# Designing a minibinder against a Bacillota lipoprotein

The target is a lipoprotein from Bacillota, possibly just one domain of it: MALVVLVGLYGCAQQQEPGPQKNTGWTEVAIDTGKAKLLQEEVDNGHRPGLLDPHQVIYEFLEGQLKISGSEVQEIKEVDEKVKGLPEGKVIQVTLHDGKVLQLSLVQPVRKGPTGIWQVEGYRFLK

The starting design is an 81-residue helical minibinder: NPFFRFVFDFLDILSRRNERDEFIRRLVRIMSLILVELSKQYRRAEGDPRRQRRILRKAIIAVILFLIILIAYLIRERRRQ

Co-folded model of the target and the binder:
Amino acid sequence: MALVVLVGLYGCAQQQEPGPQKNTGWTEVAIDTGKAKLLQEEVDNGHRPGLLDPHQVIYEFLEGQLKISGSEVQEIKEVDEKVKGLPEGKVIQVTLHDGKVLQLSLVQPVRKGPTGIWQVEGYRFLK
Amino acid sequence: NPFFRFVFDFLDILSRRNERDEFIRRLVRIMSLILVELSKQYRRAEGDPRRQRRILRKAIIAVILFLIILIAYLIRERRRQ
């Protein structure tokens, strides 16, 4: 039973909880520093250049982790989230065609700047 | 924008099929950084379709220049054989 609850935080298929309401806190996504360094090396060698674009990372996360197809996405916009205290992270809001709204927080875990990959560090549903 | 996604996917394929060619890998890396910046500018121009078209035109020109350089390099490589 406990394992099923934990898996539900990582998979879109586990969003069968018909929670009617807002997620008031962030769901943290563990970032494996070792794997992040390997991905950065791949990108430095010209592979997977989409990891340099936060919007491409969001689509991959939605499809892979949350099982949300890119076709369900209505709008993606950056949100000024100064109060949240993630000085280097970006908060990006995703609006789905069915009316759901979620926010993702993205960071560059290996190296900052235009050559650093992005990864999702957390997300939350607003409605 | 589907244009940027298509070009990123193309660059990934090109890099993987030419992994041992340092020139191609460097060229893909430079092009990737240019496209990332143009993609960012395109998103920031939301609500200004005139600016968005200008940015997209810059991206298309960059892709054309990239292809010209790549083709010239590939012709040069064939002549060395």
């Amino acid at each position: 039973m406990a394992l099923v609850v934990l898996v539900g935080l990582y998979g879109c298929a586990q969003q069968q909880e018909p929670g009617p309401q807002k997620n008031t806190g962030w769901t943290e996504v563990a970032i494996d520093t070792g794997k992040a360094k390997l991905l950065q090396e791949e990108v430095d060698n010209g592979h997977r250049p989409g990891l340099l674009d936060p919007h491409q990372v969001i689509y991959e996360f939605l499809e892979g982790q949350l099982k949300i197809s890119g076709s369900e996405v209505q709008e993606i916009k950056e949100v000024d989230e100064k109060v949240k205290g993630l000085p280097e992270g970006k908060v990006i809001q995703v609006t789905l065609h069915d009316g759901k709204v979620l926010q993702l927080s993205l960071v560059q875990p290996v190296r900052k700047g235009p050559t650093g990959i992005w990864q999702v560090e957390g997300y939350r549903f607003l409605k | 924008n589907p244009f940027f996604r298509f070009v990123f996917d193309f660059l990934d394929i090109l890099s993987r099929r030419n992994e041992r060619d340092e020139f191609i890998r460097r060229l893909v890396r430079i092009m990737s950084l240019i496209l990332v910046e143009l993609s960012k500018q395109y998103r920031r121009a939301e609500g200004d379709p005139r600016r968005q078209r200008r940015i997209l035109r810059k991206a298309i020109i960059a892709v054309i220049l990239f292809l010209i350089i790549l083709i010239a390099y590939l012709i040069r490589e064939r002549r060395r054989q």

The site centers on the target's loop of Gly46, His47 and Arg48, together with the stretch from Pro49 to Gln56 that follows it. The binder meets this surface with its first two helices. Every structure and binding outcome described here comes from computational prediction, not from measurement. Replacements are always made in the binder, and each variant is compared with the best design so far.

## The facing sides of helices 1 and 2

The first variant is D12N+S39D+R43Q. Binder Asp12 hydrogen-bonds to the backbone of target Arg48, while binder Ser39 and Arg43 engage target Asp53 through a hydrogen bond and a salt bridge. With these replacements, predicted binding gets worse, and no reliable pose emerges. An aspartate next to target Asp53 could be repelled, but any of the three changes may contribute.

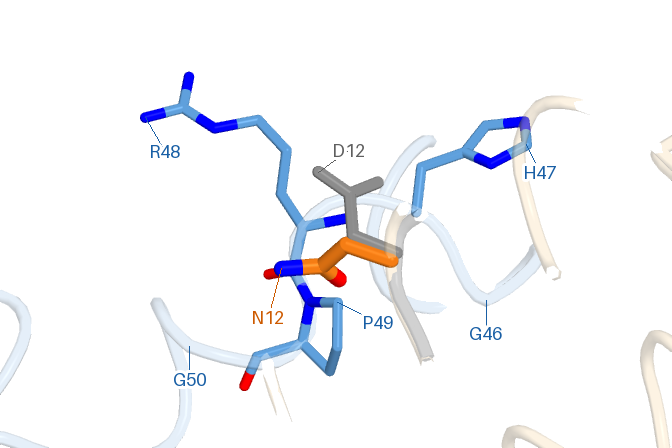
D12N on the earlier pose, near target His47, Arg48 and Pro49, with the old side chain gray, the new one orange and the target blue. Here and below, any dashes link polar atoms that lie close in one sampled model; the description keeps to bonds found in a majority of the models.

F8K+E19D alters binder Phe8, which rests against target Pro49, Gly50 and Asp53, and binder Glu19, which lies against target His47. The binder's predicted affinity falls, and its placement becomes uncertain. Lysine is probably a poor substitute for a flat ring over proline and glycine, although the shorter acid at position 19 may also matter.

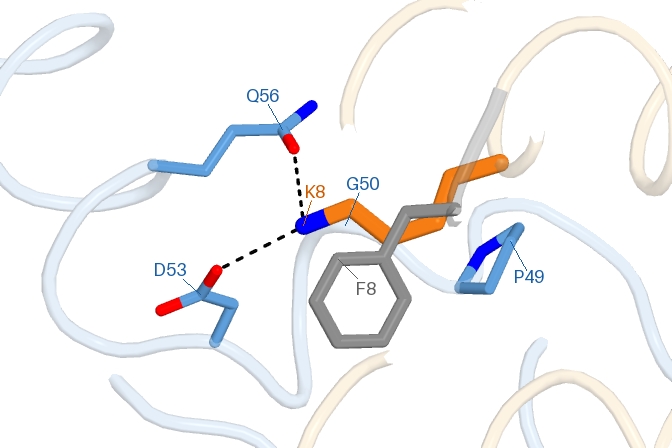
F8K beside target Pro49, Gly50, Asp53 and Gln56.

V36F enlarges binder Val36, which sits against target Leu52. For this binder, the replacement hinders modelled binding and leaves no dependable pose. Both side chains are hydrophobic, so the likely problem is fitting a ring into a space suited to valine.

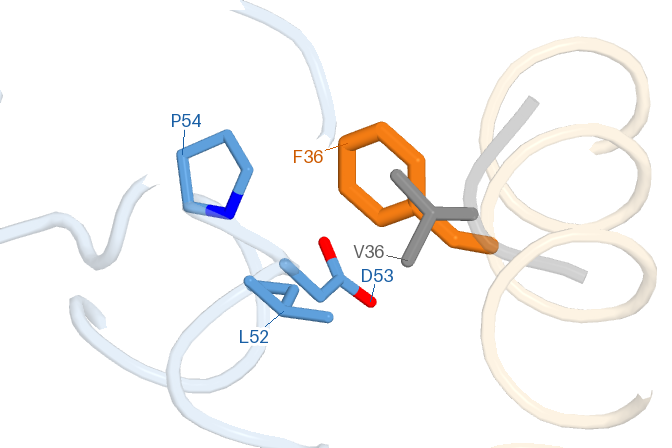
V36F beside target Leu52, Asp53 and Pro54.

S32W puts tryptophan in place of binder Ser32, which only grazes target Pro49. I read the prediction as a loss for binding, with no well-defined complex. A light contact need not mean spare room, and the indole may simply be too large.

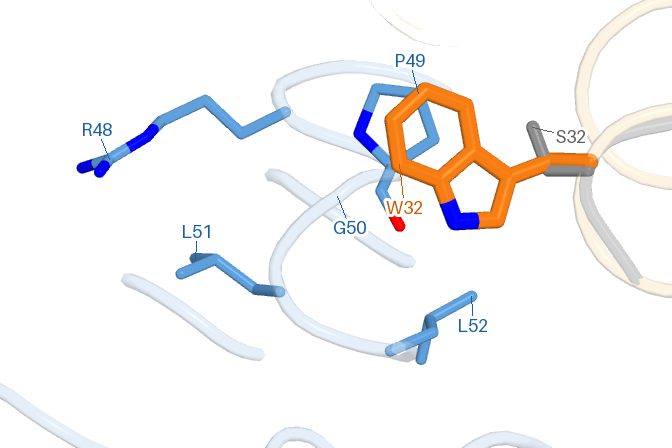
S32W on the earlier pose, near target Pro49, Gly50 and Leu52.

R5H+D12T+R16K changes three residues of helix 1. Binder Arg5 touches target Gln56, binder Asp12 bonds to the backbone of target Arg48, and binder Arg16 forms a salt bridge with target Glu42. Placed in the starting design, the set shifts predicted binding unfavorably, and the model cannot settle on a pose. Losing the carboxylate at position 12 is one possible cause among three.

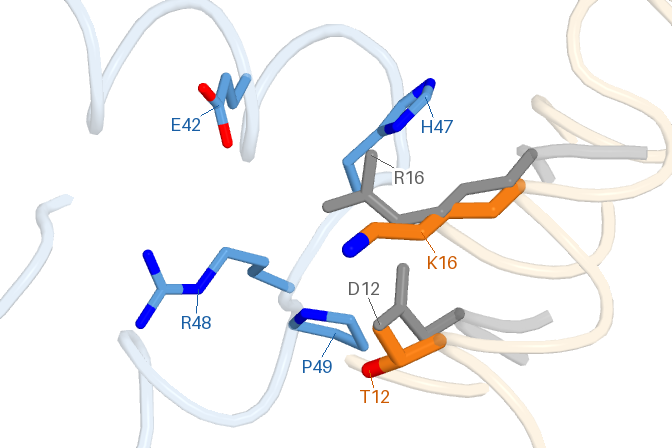
D12T and R16K beside target Glu42, His47, Arg48 and Pro49.

## Around target His55, His47 and Asp53

R43Y replaces binder Arg43, which pairs with target Asp53 and both hydrogen-bonds to and leans on target His55. Here predicted binding gets much better, and the variant becomes the best design so far. Binder Tyr43 lies against target His55 and Ile76. Elsewhere, binder Val36 gains contact with target Asp53, binder Asn1 and Arg44 pick up polar partners, and binder Leu33 leaves target Thr115. A ring covering histidine and isoleucine is apparently worth more here than the salt bridge it replaces.

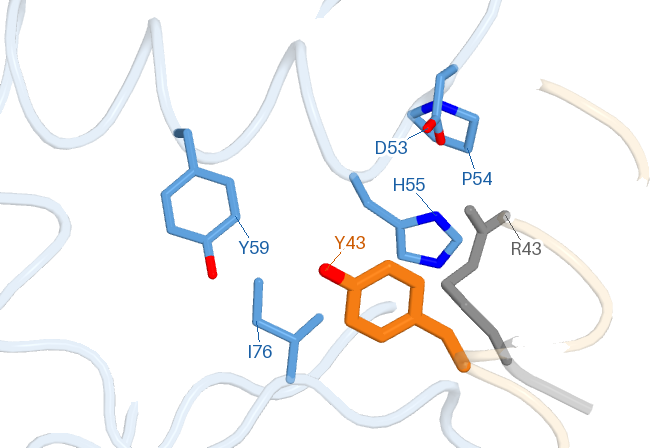
R43Y beside target Asp53, His55, Tyr59 and Ile76.

Next comes R16Y+E19S+R44H. Binder Arg16 and Arg44 form salt bridges with target Glu42 and Glu78, respectively, and binder Glu19 now hydrogen-bonds to target His47. With this modification, computed affinity falls sharply. Binder Tyr16 still hydrogen-bonds to target Glu42, but Ser19 and His44 hardly reach their partners, and Tyr43 loses target Ile76. The combined loss of charge pairing and reach probably explains the drop.

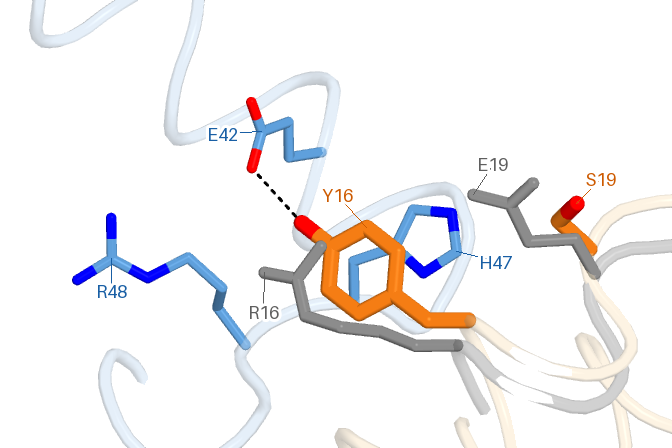
R16Y and E19S beside target Glu42, His47 and Arg48.

D12Q+S15Q+S39H lengthens three hydrogen-bonding residues. Binder Asp12 holds the backbone of target Arg48, binder Ser15 bonds to target His47 and the Gly46 backbone, and binder Ser39 bonds to target Asp53. The combination greatly hinders predicted binding, and no trustworthy pose remains. These close contacts may leave little room for longer side chains.

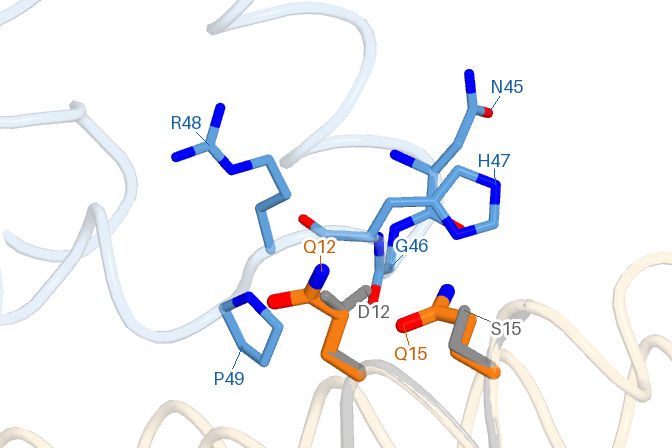
S15Q and D12Q on the earlier pose, near target Gly46, His47, Arg48 and Pro49.

S39H+K40T again replaces binder Ser39, the partner of target Asp53, along with binder Lys40, which just brushes target His55 and Glu78. As modelled, this is a large loss for binding. Binder His39 keeps the hydrogen bond and adds packing against target Asp53 and Gln56, while Thr40 remains marginal. Binder Leu33 regains target Thr115 and binder Asn1 loses target Tyr59, suggesting that the binder shifts, perhaps to accommodate the ring. More local contact does not guarantee a better design.

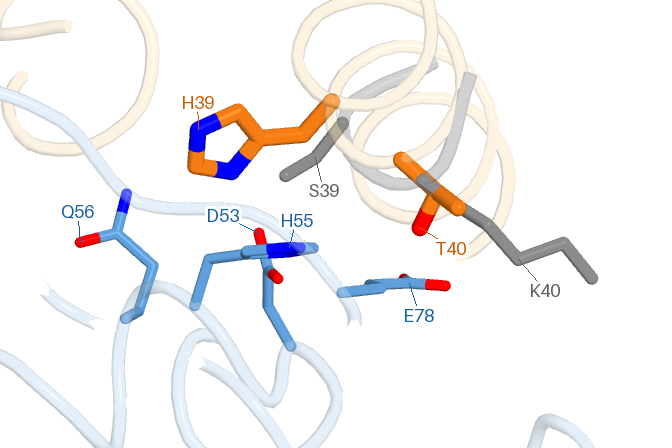
S39H and K40T beside target Asp53, His55, Gln56 and Glu78.

## The N-terminal end and helix 1

N1S+R5K+R44E changes three peripheral residues. Binder Asn1 makes a backbone hydrogen bond with target Tyr59, binder Arg5 now pairs with target Glu63, and binder Arg44 pairs with target Glu78 but also lies near target Lys90. The set shifts predicted binding favorably and is carried forward. Binder Ser1 and Lys5 make only glancing contacts, and Glu44 makes no lasting one. Relief of repulsion from target Lys90 may help, but with two salt bridges gone, the contacts do not really explain the gain.

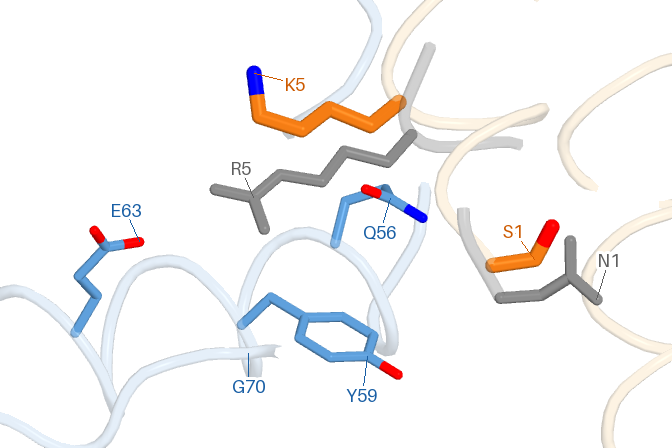
R5K and N1S beside target Gln56, Tyr59 and Glu63.

In S1H+F4L, both original residues, binder Ser1 and Phe4, skim target Gln56, and Ser1 also skims target Tyr59. Predicted binding gets much worse. Binder His1 still grazes target Tyr59, Leu4 has no consistent partner, and Val36 loses target Asp53. These small changes hardly account for so large a drop.

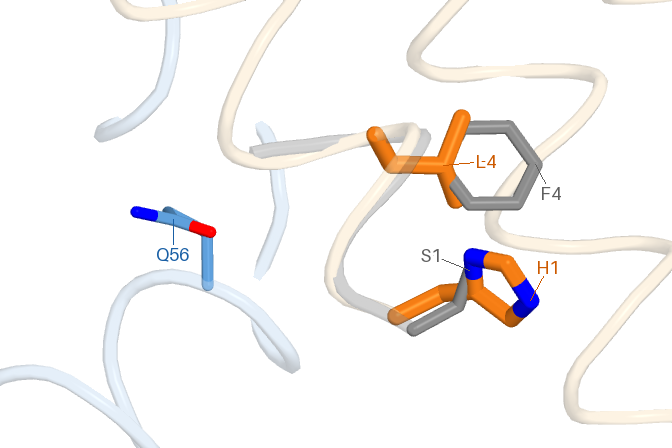
S1H and F4L beside target Gln56.

D12Q now appears alone. Binder Asp12 hydrogen-bonds to the backbone of target Arg48 and nestles against that residue and Pro49. Through this single replacement, expected affinity falls steeply. Binder Gln12 still touches target Arg48 but loses the hydrogen bond. Two neighboring bonds also vanish, from binder Ser15 to the backbone of target Asn45 and from binder Glu19 to target His47. The short carboxylate seems to align helix 1 with the target loop, which fits the poor showing of variants carrying asparagine or threonine here too.

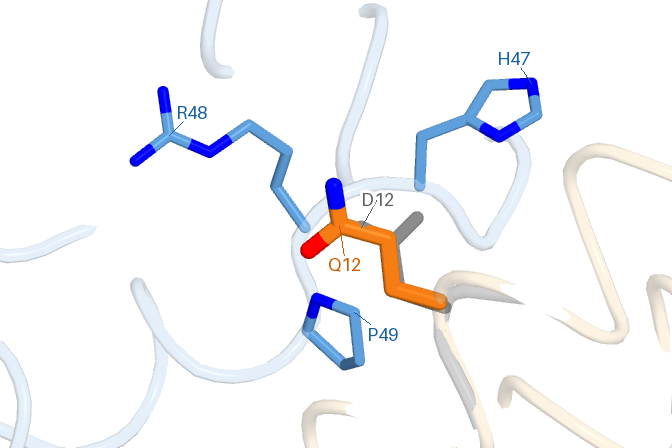
D12Q beside target His47, Arg48 and Pro49.

## Helix 2, its flanking loops and helix 3

R29L+E46A removes two charges. Binder Arg29 lies near target Arg111, and binder Glu46 rests against target Glu75. This pair helps predicted binding and joins the best design so far. Binder Leu29 settles against target Gly46, while Ala46 only brushes target Glu75. Binder Arg25 gains contact with target Asn45 and binder Tyr43 with target Tyr59, although binder Ser15 loses its bond to the Asn45 backbone. Relief of two like-charge repulsions is a plausible reason, but neither replacement can be credited separately.

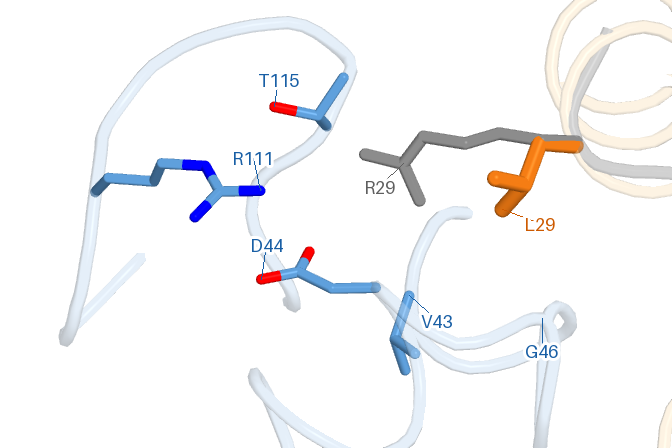
R29L beside target Asp44, Gly46, Arg111 and Thr115.

E19D+E22R+I71T shortens binder Glu19, which hydrogen-bonds to target His47, and changes binder Glu22 and Ile71, neither of which regularly touches the target. I take the prediction as a major loss for binding, with no credible pose. Aspartate may not reach the histidine, or the other replacements may disturb the binder's own fold.

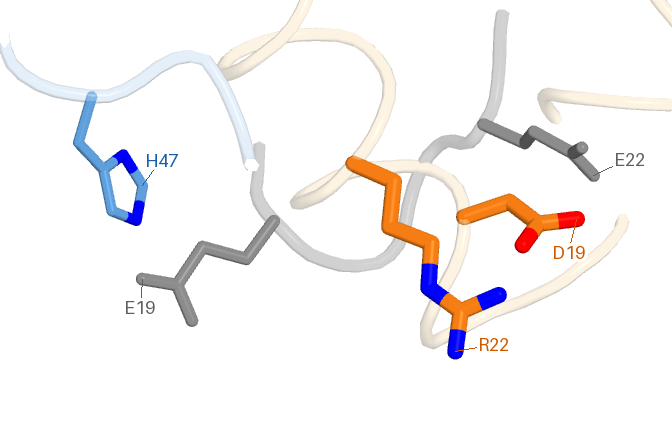
E19D and E22R on the earlier pose, with target His47.

R16Y+Y43W+A46L introduces three bulky side chains. Binder Arg16 pairs with target Glu42, binder Tyr43 covers target His55, Tyr59 and Ile76, and binder Ala46 is just within reach of target Glu75. In the best design so far, the set shifts computed binding very unfavorably, and the pose becomes unreliable. Crowding at positions 43 and 46 is possible, as is a cost from the missing salt bridge.

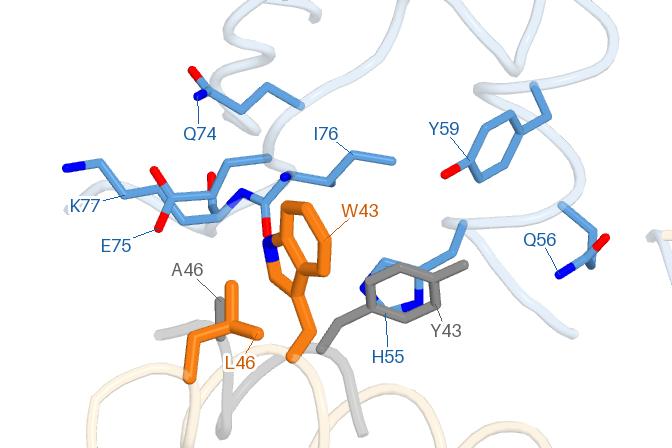
Y43W and A46L on the earlier pose, near target His55, Tyr59, Glu75 and Ile76.

L35I replaces binder Leu35, which has no persistent target contact, with its isomer. Predicted binding gets far worse, and the binder has no clear placement. Interface contacts offer no explanation, though branching closer to the backbone might upset the packing of helix 2 within the binder.

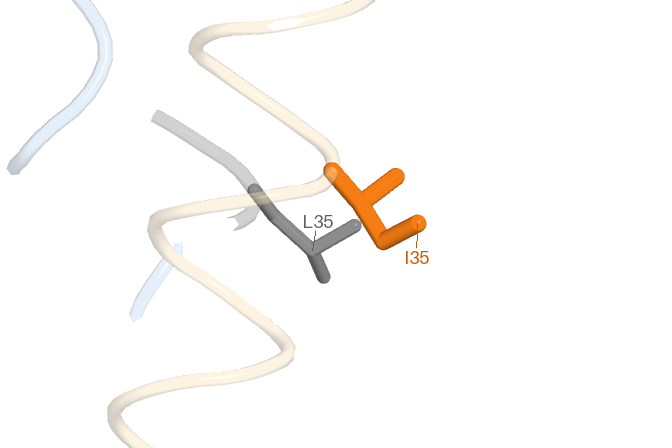
L35I on the earlier pose, with no target residue close enough to draw.

S32A+E44Q removes the hydroxyl of binder Ser32, which lightly touches target Pro49 and Leu52, and neutralizes binder Glu44, which has no stable partner. Modelled affinity falls a long way, leaving no convincing pose. The contacts do not show why. Since tryptophan also fared poorly at position 32, serine may suit that spot, but E44Q could be responsible here.

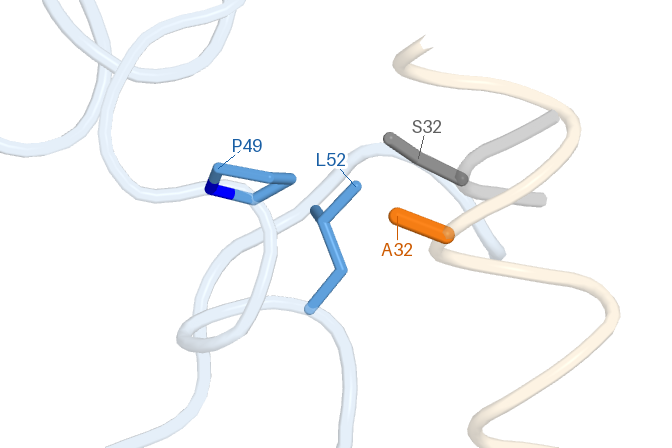
S32A on the earlier pose, near target Pro49 and Leu52.

I64R places a charge in helix 3, where binder Ile64 makes no sustained contact with the target. The replacement is predicted to be roughly neutral for binding and is not kept. Binder Arg64 also stays clear of the target, which probably explains the tolerance.

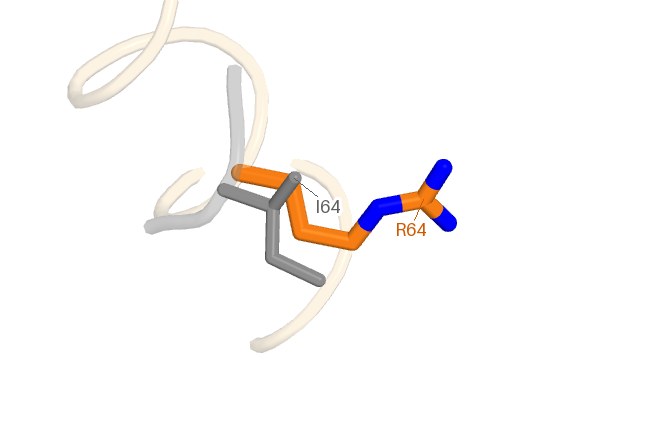
I64R, with no target residue close enough to draw.

## The interface as a whole

The best design overall carries N1S+R5K+R29L+R43Y+R44E+E46A. It is predicted to bind far better than the starting design, with a confidently modelled interface: SPFFKFVFDFLDILSRRNERDEFIRRLVLIMSLILVELSKQYYEAAGDPRRQRRILRKAIIAVILFLIILIAYLIRERRRQ

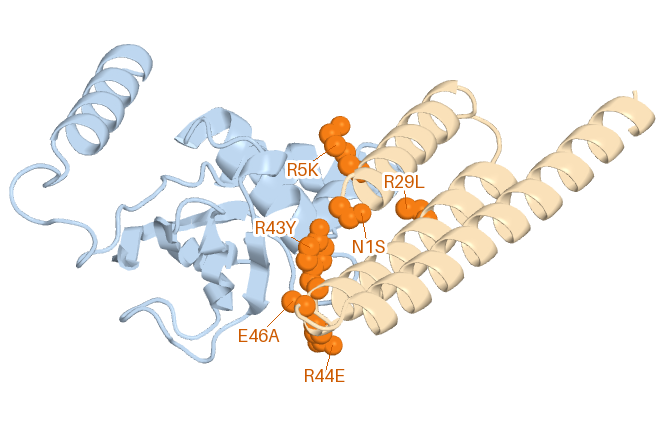
The final complex, with the target pale blue, the binder pale orange and the side chains that differ from the start as orange spheres.

The predictions favor a polar grip on the target's loop. Binder Asp12 bonds to the backbone of target Arg48 and is the best-supported member of this group. Alongside it, small binder Ser15 bonds to target Gly46 and His47, binder Glu19 reaches target His47, and binder Arg16 pairs with target Glu42. Those three were changed only in combinations, so their individual importance is less certain.

Around this grip, the predictions favor closely fitted packing: an aromatic binder Phe8 over target Pro49 and Gly50, aliphatic binder Val28 and Leu29 against target Gly46, and compact binder Val36 against target Leu52, with binder Ser39 supplying a hydrogen bond to target Asp53. The clearest single gain comes from binder Tyr43, which covers target His55, Tyr59 and Ile76.

The models argue against large rings at binder positions 32 and 36, against giving up Asp12, and probably against like charges facing target Arg111 and Glu75. Peripheral salt bridges appear dispensable, whereas binder Leu35 is best left alone even though it has no steady contact with the target.